The target was the flagellar FliJ protein from a Candidatus Fermentithermobacillaceae bacterium.

Target sequence: MKKFEFPLERVLEIRRLRKLLAEEKLGEAQRNENAVKSRLDAACEAREEAARELRGALSGRLDSHLMKRMMRFGESIDNEIFRHRADLKAKREITRKAREVAILRTQEERALERHRENKLREYMDAFWWQQAKVLDEIGAERFLRAKER

Starting minibinder: MSKKEIKKILEEFVEAWSEFWKAISDDDDDDDDDDDDDDAVAIFNNEFWSIMRTLAIRLEKTQKEEQ

Structure prediction before any mutation:
């Protein structure tokens, strides 16, 4: 009985590698997206604090130098938020495309894995059928030997 | 325009600043209208901060004239 061999084993190895590489690219895209989201969240928190400070400055005696600095800071934060929102949109598109590729590579790998599983099942069924025939031959031989006593 | 009136308008503008960004954040659920949001943000940045600076200058002048 020869050993199980799958004719497309090398192709399956290539599909597994392509899946792994696609998963790596997706992970990188997700990390880059998350980094930009974190910077956007931090900028939004800074804007909320700046708004509180500006309200406080307006409720007391007005300091024109402080007001000018607070307004420049607020405008700078708004510009930063705008830039991060644009960057986040770009990163989300990269993640979407990487996810589509990873899904495709996974489907290609799974289809060939299922084919290999079917071939292995066929081989195992044939192997056990042959073993059952050998055991029947051994049993008949032992029966004949027992009768000669 | 009195110092009190200018301060009140500035306080309203600070609130509008917060409401603007809150409204923009809430609209992020739409997937394809991002270009319209970018235009709105650009207009807001140019006009809102210009008005805020103008009002702060007027408030400063009003304070000096009252002294």
């Amino acid at each position: 009985m020869k050993k199980f061999e799958f004719p497309l084993e090398r192709v399956l190895e290539i599909r597994r590698l392509r899946k792994l590489l696609a998963e790596e690219k997706l992970g990188e895209a997700q990390r880059n997206e998350n980094a930009v989201k974190s910077r956007l969240d931090a900028a939004c928190e800074a804007r909320e604090e700046a708004a509180r400070e500006l309200r406080g400055a307006l409720s007391g005696r007005l300091d024109s130098h402080l007001m000018k600095r607070m307004m420049r800071f607020g405008e700078s934060i708004d510009n930063e938020i705008f830039r991060h929102r644009a960057d986040l949109k770009a990163k989300r598109e990269i993640t979407r495309k990487a996810r589509e590729v990873a899904i495709l590579r996974t489907q290609e790998e799974r289809a060939l894995e299922r084919h290999r599983e079917n071939k292995l099942r066929e081989y195992m069924d044939a192997f056990w059928w042959q073993q059952a025939k050998v055991l029947d031959e051994i049993g008949a031989e032992r029966f004949l030997r027992a009768k000669e006593r | 325009m009195s110092k009190k009136e200018i301060k009140k308008i500035l306080e309203e503008f600070v609130e509008a600043w917060s409401e603007f960004w809150k409204a923009i954040s809430d609209d992020d659920d739409d997937d394809d209208d991002d270009d319209d949001d970018d235009d709105a943000v650009a207009i807001f940045n140019n006009e809102f901060w210009s008005i805020m600076r103008t009002l702060a200058i007027r408030l400063e002048k009003t304070q000096k004239e009252e002294q």

All structures and binding outcomes described here came from computation, not from experiment.

The first design, p.Glu11Ala/p.Val14Ser/p.Phe44Leu, was far less likely to bind than the starting sequence, by the model. No reliable complex emerged. In the binder's first helix, Glu11 had rested on target Leu58, and Val14 on target Ala51, Leu54 and Arg55, while Phe44 in the second helix was peripheral. Smaller side chains may have left this largely nonpolar patch uncovered.

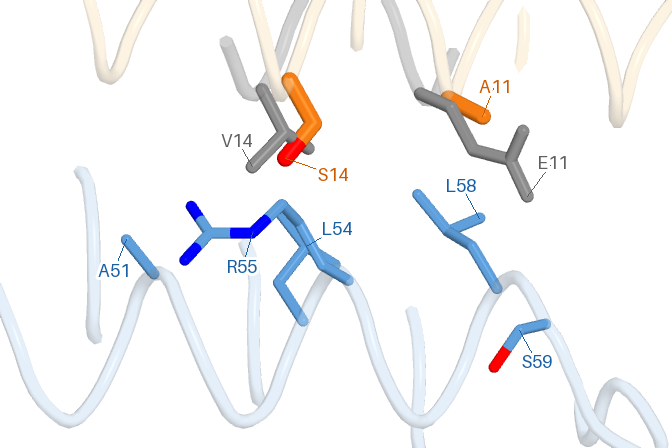
Binder swaps p.Val14Ser and p.Glu11Ala beside target Ala51, Leu54, Arg55 and Leu58, with old side chains gray, new ones orange and target residues blue. Only one of the repeated predictions is pictured each time, with dashes for its possible hydrogen bonds; a bond that most other predictions lack is treated as absent in the text.

The pair p.Asp38Val/p.Leu59Trp was predicted to be neutral and was not kept. Binder position 38 exchanged a salt bridge to target Lys89 for packing on Phe82. Trp59 retained contact with target Leu62, hydrogen-bonded to its backbone and reached Met67, without an overall gain.

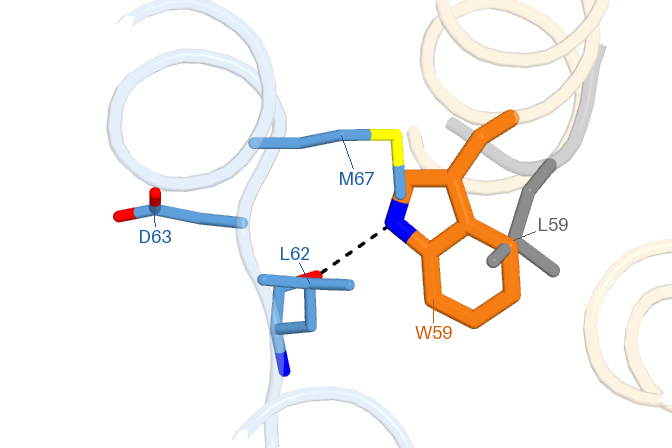
Binder swap p.Leu59Trp with target Leu62, Asp63 and Met67.

With p.Asp37Gly/p.Phe44Met/p.Arg53Ala/p.Glu60Met, predicted binding diminished sharply. The model could not place the binder with confidence. Three swaps removed second-helix charges: Asp37, Arg53 and Glu60 had paired with target Arg85, Glu75 and Lys68, respectively. Their combined loss was a plausible cause, as was glycine's tendency to loosen a helix.

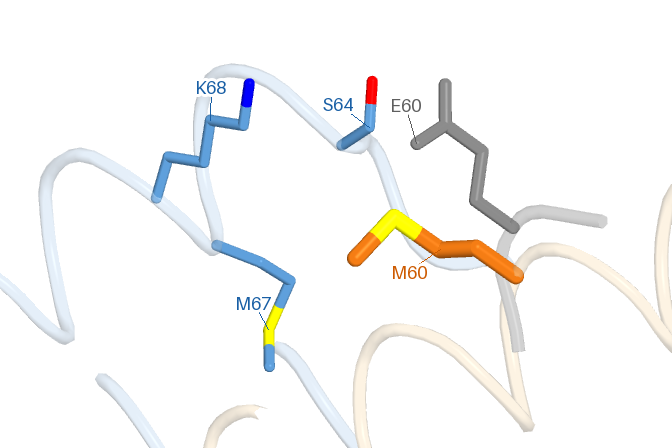
Binder swap p.Glu60Met with target Ser64, Met67 and Lys68.

The design p.Lys7Glu/p.Val14Ile/p.Glu15Gly/p.Asn45Ser underperformed in silico. Ile14 kept valine's contacts and added target Leu58, and the other three positions remained marginal. Elsewhere, binder Glu11, Asp34 and Trp49 lost packing on target Leu58, Lys89 and Asp78, respectively. The larger isoleucine or a mid-helix glycine may have shifted the fit.

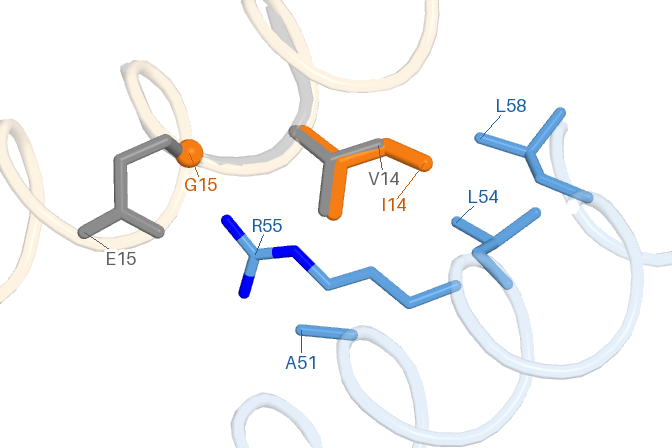
Binder swaps p.Val14Ile and p.Glu15Gly with target Ala51, Leu54, Arg55 and Leu58.

The swaps p.Asp38Leu/p.Trp49Phe were predicted to be strongly deleterious. No dependable binding mode remained. Binder Trp49 had lain against target Met71, Gly74 and Glu75 and hydrogen-bonded to Asp78, a bond that phenylalanine's ring cannot donate. Since a nonpolar residue at position 38 had been tolerated earlier, the tryptophan was the likelier loss.

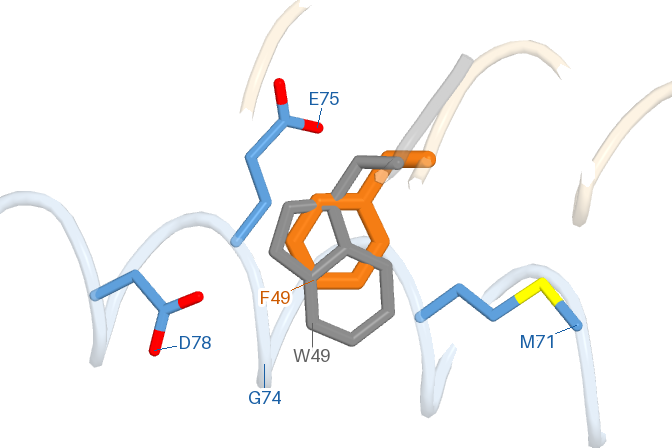
Binder swap p.Trp49Phe with target Met71, Gly74, Glu75 and Asp78.

A design carrying p.Trp17Tyr/p.Asp38Lys/p.Val41Tyr was predicted to bind much more weakly. Its placement was uncertain. Binder Trp17 had covered target Arg47, Ala50, Ala51 and Gly74 and also hydrogen-bonded to Asp78; such small residues leave room that suits a broad ring. Tyrosine may have filled it poorly, but Lys38 could also have repelled target Lys89, and Tyr41 could have crowded target Phe82.

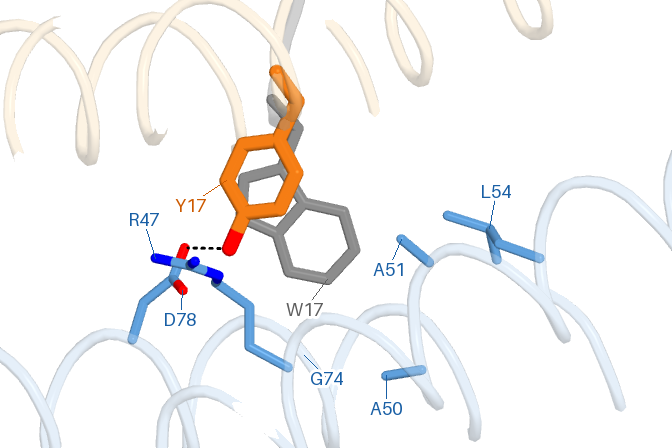
Binder swap p.Trp17Tyr with target Arg47, Ala50, Ala51, Gly74 and Asp78.

The combination p.Asp34Thr/p.Arg53Phe outperformed the starting binder in silico and became the parent sequence. Binder position 53 gave up its salt bridge to target Glu75 and instead packed on Met71 and Arg72, whose long side chains can support an aromatic ring. In the loop, Thr34 only grazed target Lys89, and binder Asp37 lost its pairing with Arg85. The new packing probably outweighed these losses, although neither swap was tested alone.

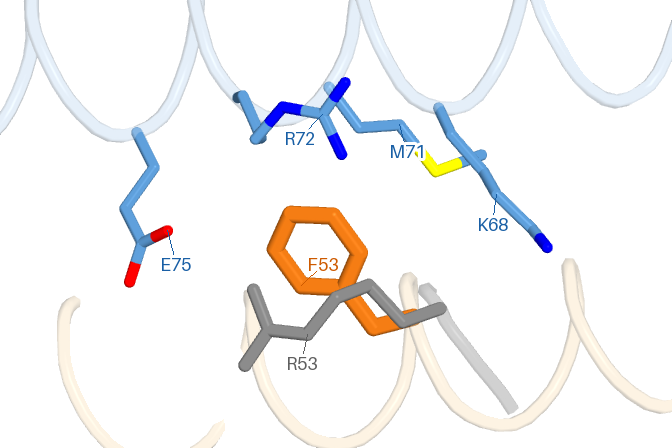
Binder swap p.Arg53Phe with target Lys68, Met71, Arg72 and Glu75.

Predicted binding was essentially unchanged by p.Glu15Ala/p.Asp28Trp, so the parent sequence stayed. Both first-helix swaps removed salt bridges, to target Arg55 and Arg85, respectively. Trp28 packed on target Leu40, Cys44 and Arg85, and its backbone hydrogen-bonded to Arg92, which also paired with binder Asp29. Gains and losses may have canceled.

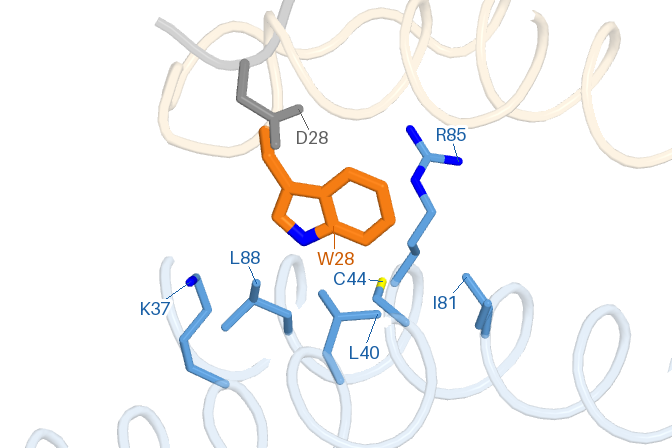
Binder swap p.Asp28Trp with target Leu40, Cys44, Ile81, Arg85 and Leu88.

The design p.Phe44Gln/p.Met52Leu/p.Gln63Leu performed on a par with the parent sequence in silico and was set aside. Gln44 made no lasting contact, Leu52 preserved packing on target Met71, and Leu63 replaced a hydrogen bond to the target's Leu62 backbone with packing on that residue. Binder Trp21 and Ala42 also reached target Phe82, and Asn45 bonded to Asp78, to no net effect.

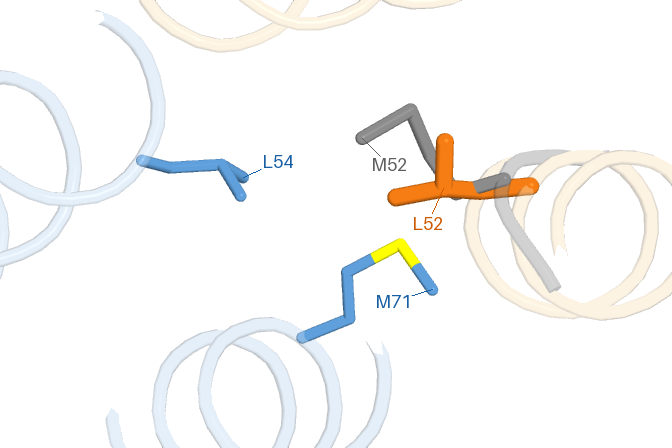
Binder swap p.Met52Leu with target Leu54 and Met71.

For p.Lys3Gln/p.Leu10Val, the predicted effect was neutral, and neither swap was retained. Gln3 lost lysine's contact with target Leu62, but the shorter Val10 still reached Leu58. Binder Lys7 gained packing on Leu58 and Asp37 regained its bridge to target Arg85, perhaps compensating.

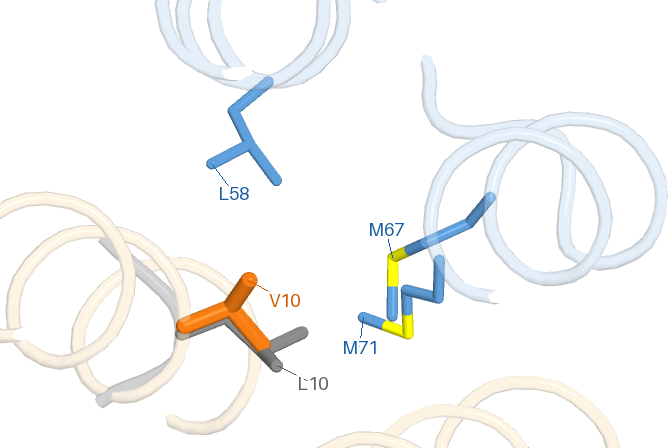
Binder swap p.Leu10Val with target Leu58, Met67 and Met71.

Introducing p.Glu15Arg/p.Ala42Glu/p.Phe44Leu/p.Leu59Asn made the design far less likely to bind, by the model. No convincing arrangement was found. Arg15 put a positive charge where the binder had paired with target Arg55, Glu42 put a charge beside target Phe82, and Asn59 replaced a leucine that had packed on target Leu62 and Met67. Any of these mismatches could have contributed.

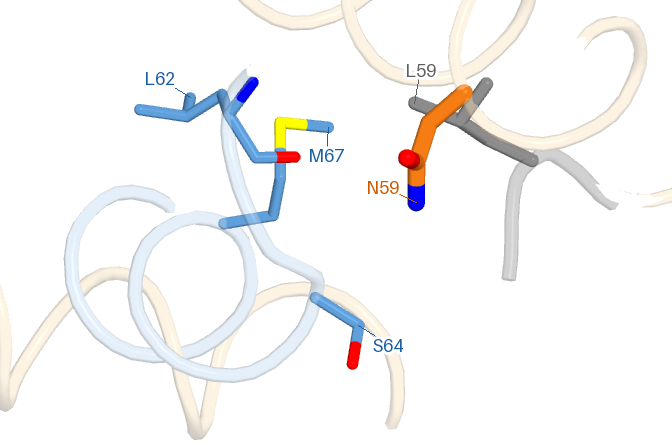
Binder swap p.Leu59Asn with target Leu62, Ser64 and Met67.

The set p.Asn45His/p.Met52Leu/p.Glu60Tyr underperformed by a wide margin in silico. The complex could not be modelled reliably. Leu52 had been tolerated before, which pointed to the other swaps. His45 may have been too bulky near target Asp78 and Asn79, while Tyr60 could not keep the salt bridge to target Lys68.

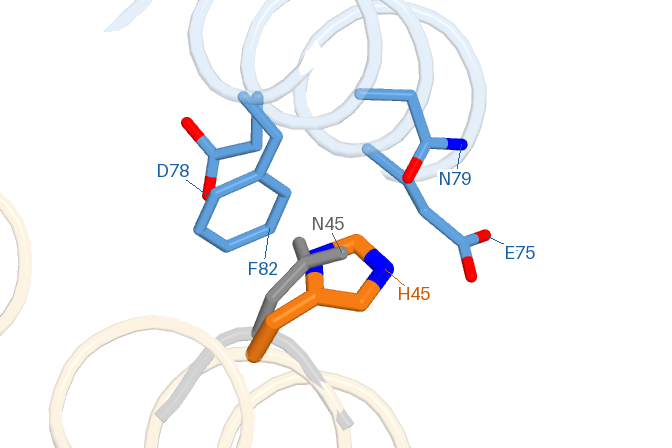
Binder swap p.Asn45His with target Glu75, Asp78, Asn79 and Phe82.

The swaps p.Lys7Arg/p.Val41Ala/p.Ile57Asp were predicted to boost binding, giving a new parent sequence. Lys7 had hydrogen-bonded to the target's Leu58 backbone; arginine, with more donor groups, also bonded to the Gly60 backbone and packed on Leu62. Asp57 turned a marginal contact with target Lys68 into a salt bridge. Ala41 still touched target Phe82, and its smaller size may have let binder Phe20, Trp21 and Ala42 close around that ring. Binder Val14 lost target Ala51. The individual contributions were not separable.

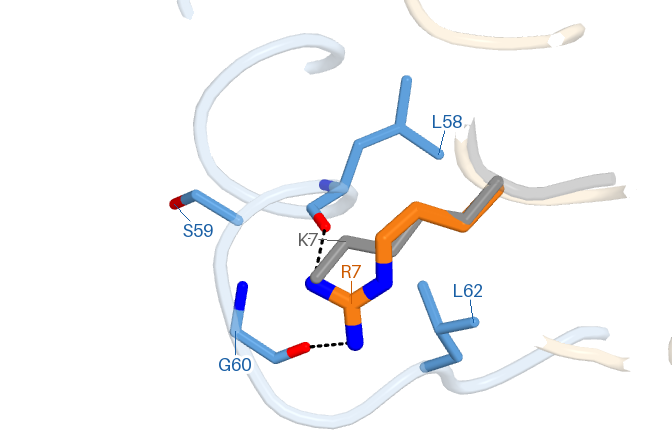
Binder swap p.Lys7Arg with target Leu58, Ser59, Gly60 and Leu62.

A design with p.Ser18Ala/p.Ile24Phe/p.Ala41Gly was predicted to bind more weakly. Ala18 lacked the hydroxyl that had bonded to target Arg47, Gly41 nearly lost target Phe82, and Phe24 stayed peripheral. Binder Phe20 also left Phe82, and Trp21 lost its hydrogen bond to target Asp78. New contacts from binder Val14 and Trp17 apparently did not make up for this.

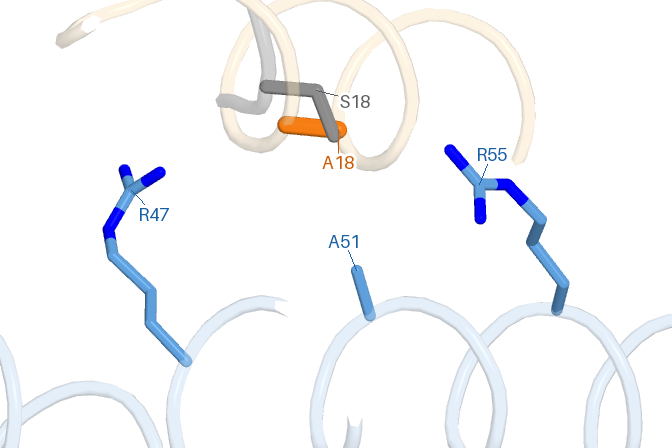
Binder swap p.Ser18Ala with target Arg47, Ala51 and Arg55.

Together, p.Glu11Val/p.Trp17Phe/p.Asp33Leu/p.Phe53Val were predicted to diminish binding greatly. Phe17 kept only target Arg47, losing Ala50, Ala51, Gly74 and Asp78, while Val53 scarcely reached target Met71. Val11 still packed on target Leu58, and Leu33 added little. Shrinking the two aromatic residues was the most plausible cause.

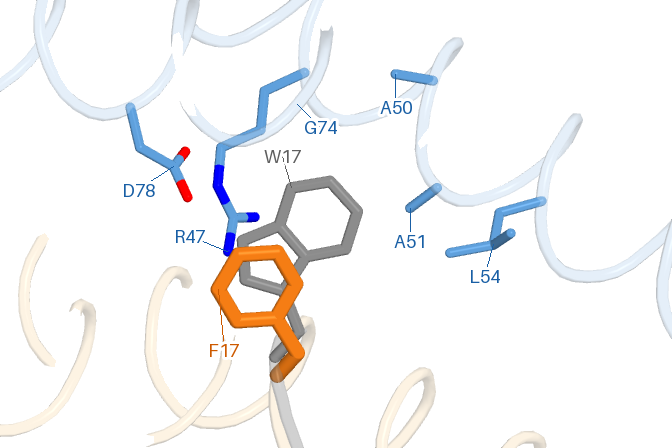
Binder swap p.Trp17Phe with target Arg47, Ala50, Ala51, Gly74 and Asp78.

The design p.Glu19Ala/p.Asp28Trp/p.Asp38Glu/p.Gln63Leu was predicted to be beneficial and was adopted. Binder Asp28 had no stable contact in this parent sequence, so Trp28 added packing on target Arg85, Leu88 and Arg92 without sacrificing a salt bridge. The longer Glu38 gave up target Lys89 but kept Arg85 and reached Phe82. Leu63 again traded a backbone bond for packing on target Leu62, and position 19 stayed out of contact. Trp28 and Leu63 had each appeared in neutral designs, so the gain may have depended on their context or on Glu38.

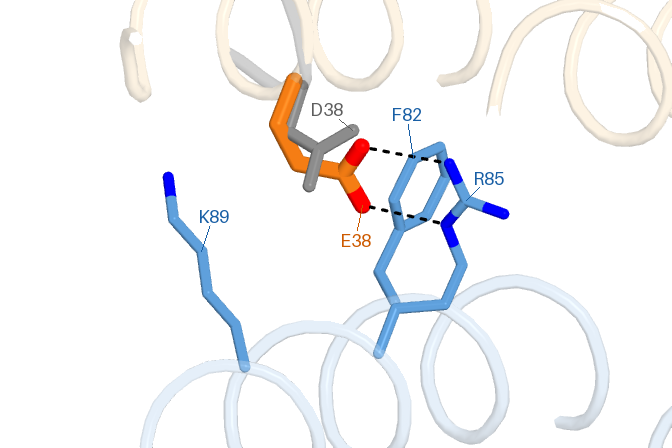
Binder swap p.Asp38Glu with target Phe82, Arg85 and Lys89.

This design was the best overall. It carried p.Lys7Arg/p.Glu19Ala/p.Asp28Trp/p.Asp34Thr/p.Asp38Glu/p.Val41Ala/p.Arg53Phe/p.Ile57Asp/p.Gln63Leu, had a confidently modelled interface and was predicted to bind much more tightly than the starting binder.

Final sequence: MSKKEIRKILEEFVEAWSAFWKAISDDWDDDDDTDDDEDAAAIFNNEFWSIMFTLADRLEKTLKEEQ

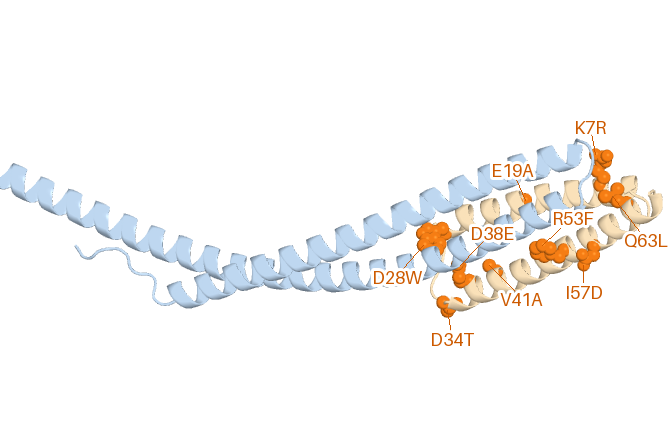
The final complex, with the target pale blue, the binder pale orange and side chains that differ from the start as orange spheres.

The predictions favored a core of binder Trp17, Trp21 and Trp49, each combining broad packing with a hydrogen bond to target Asp78. Around it, they favored Phe53 on target Met71 and Arg72, alanines at 41 and 42 against target Phe82, Ser18 on target Arg47, and nonpolar side chains at 10, 14 and 59 over the target's Leu54, Leu58 and Leu62. At the ends, the favored design used Arg7 to bond to the target backbone and Trp28 to cover target Arg85, Leu88 and Arg92. Acidic binder residues matched the target's positive charges: Glu15 with Arg55, Glu38 with Arg85, and Asp57 and Glu60 with Lys68.

Although swaps were always tested in combination, the predictions argued against smaller rings at binder positions 17 and 49, polar residues at 14 and 59, loss of the acid at 60, glycine within the helices, and positive charges facing the target's arginines and lysines.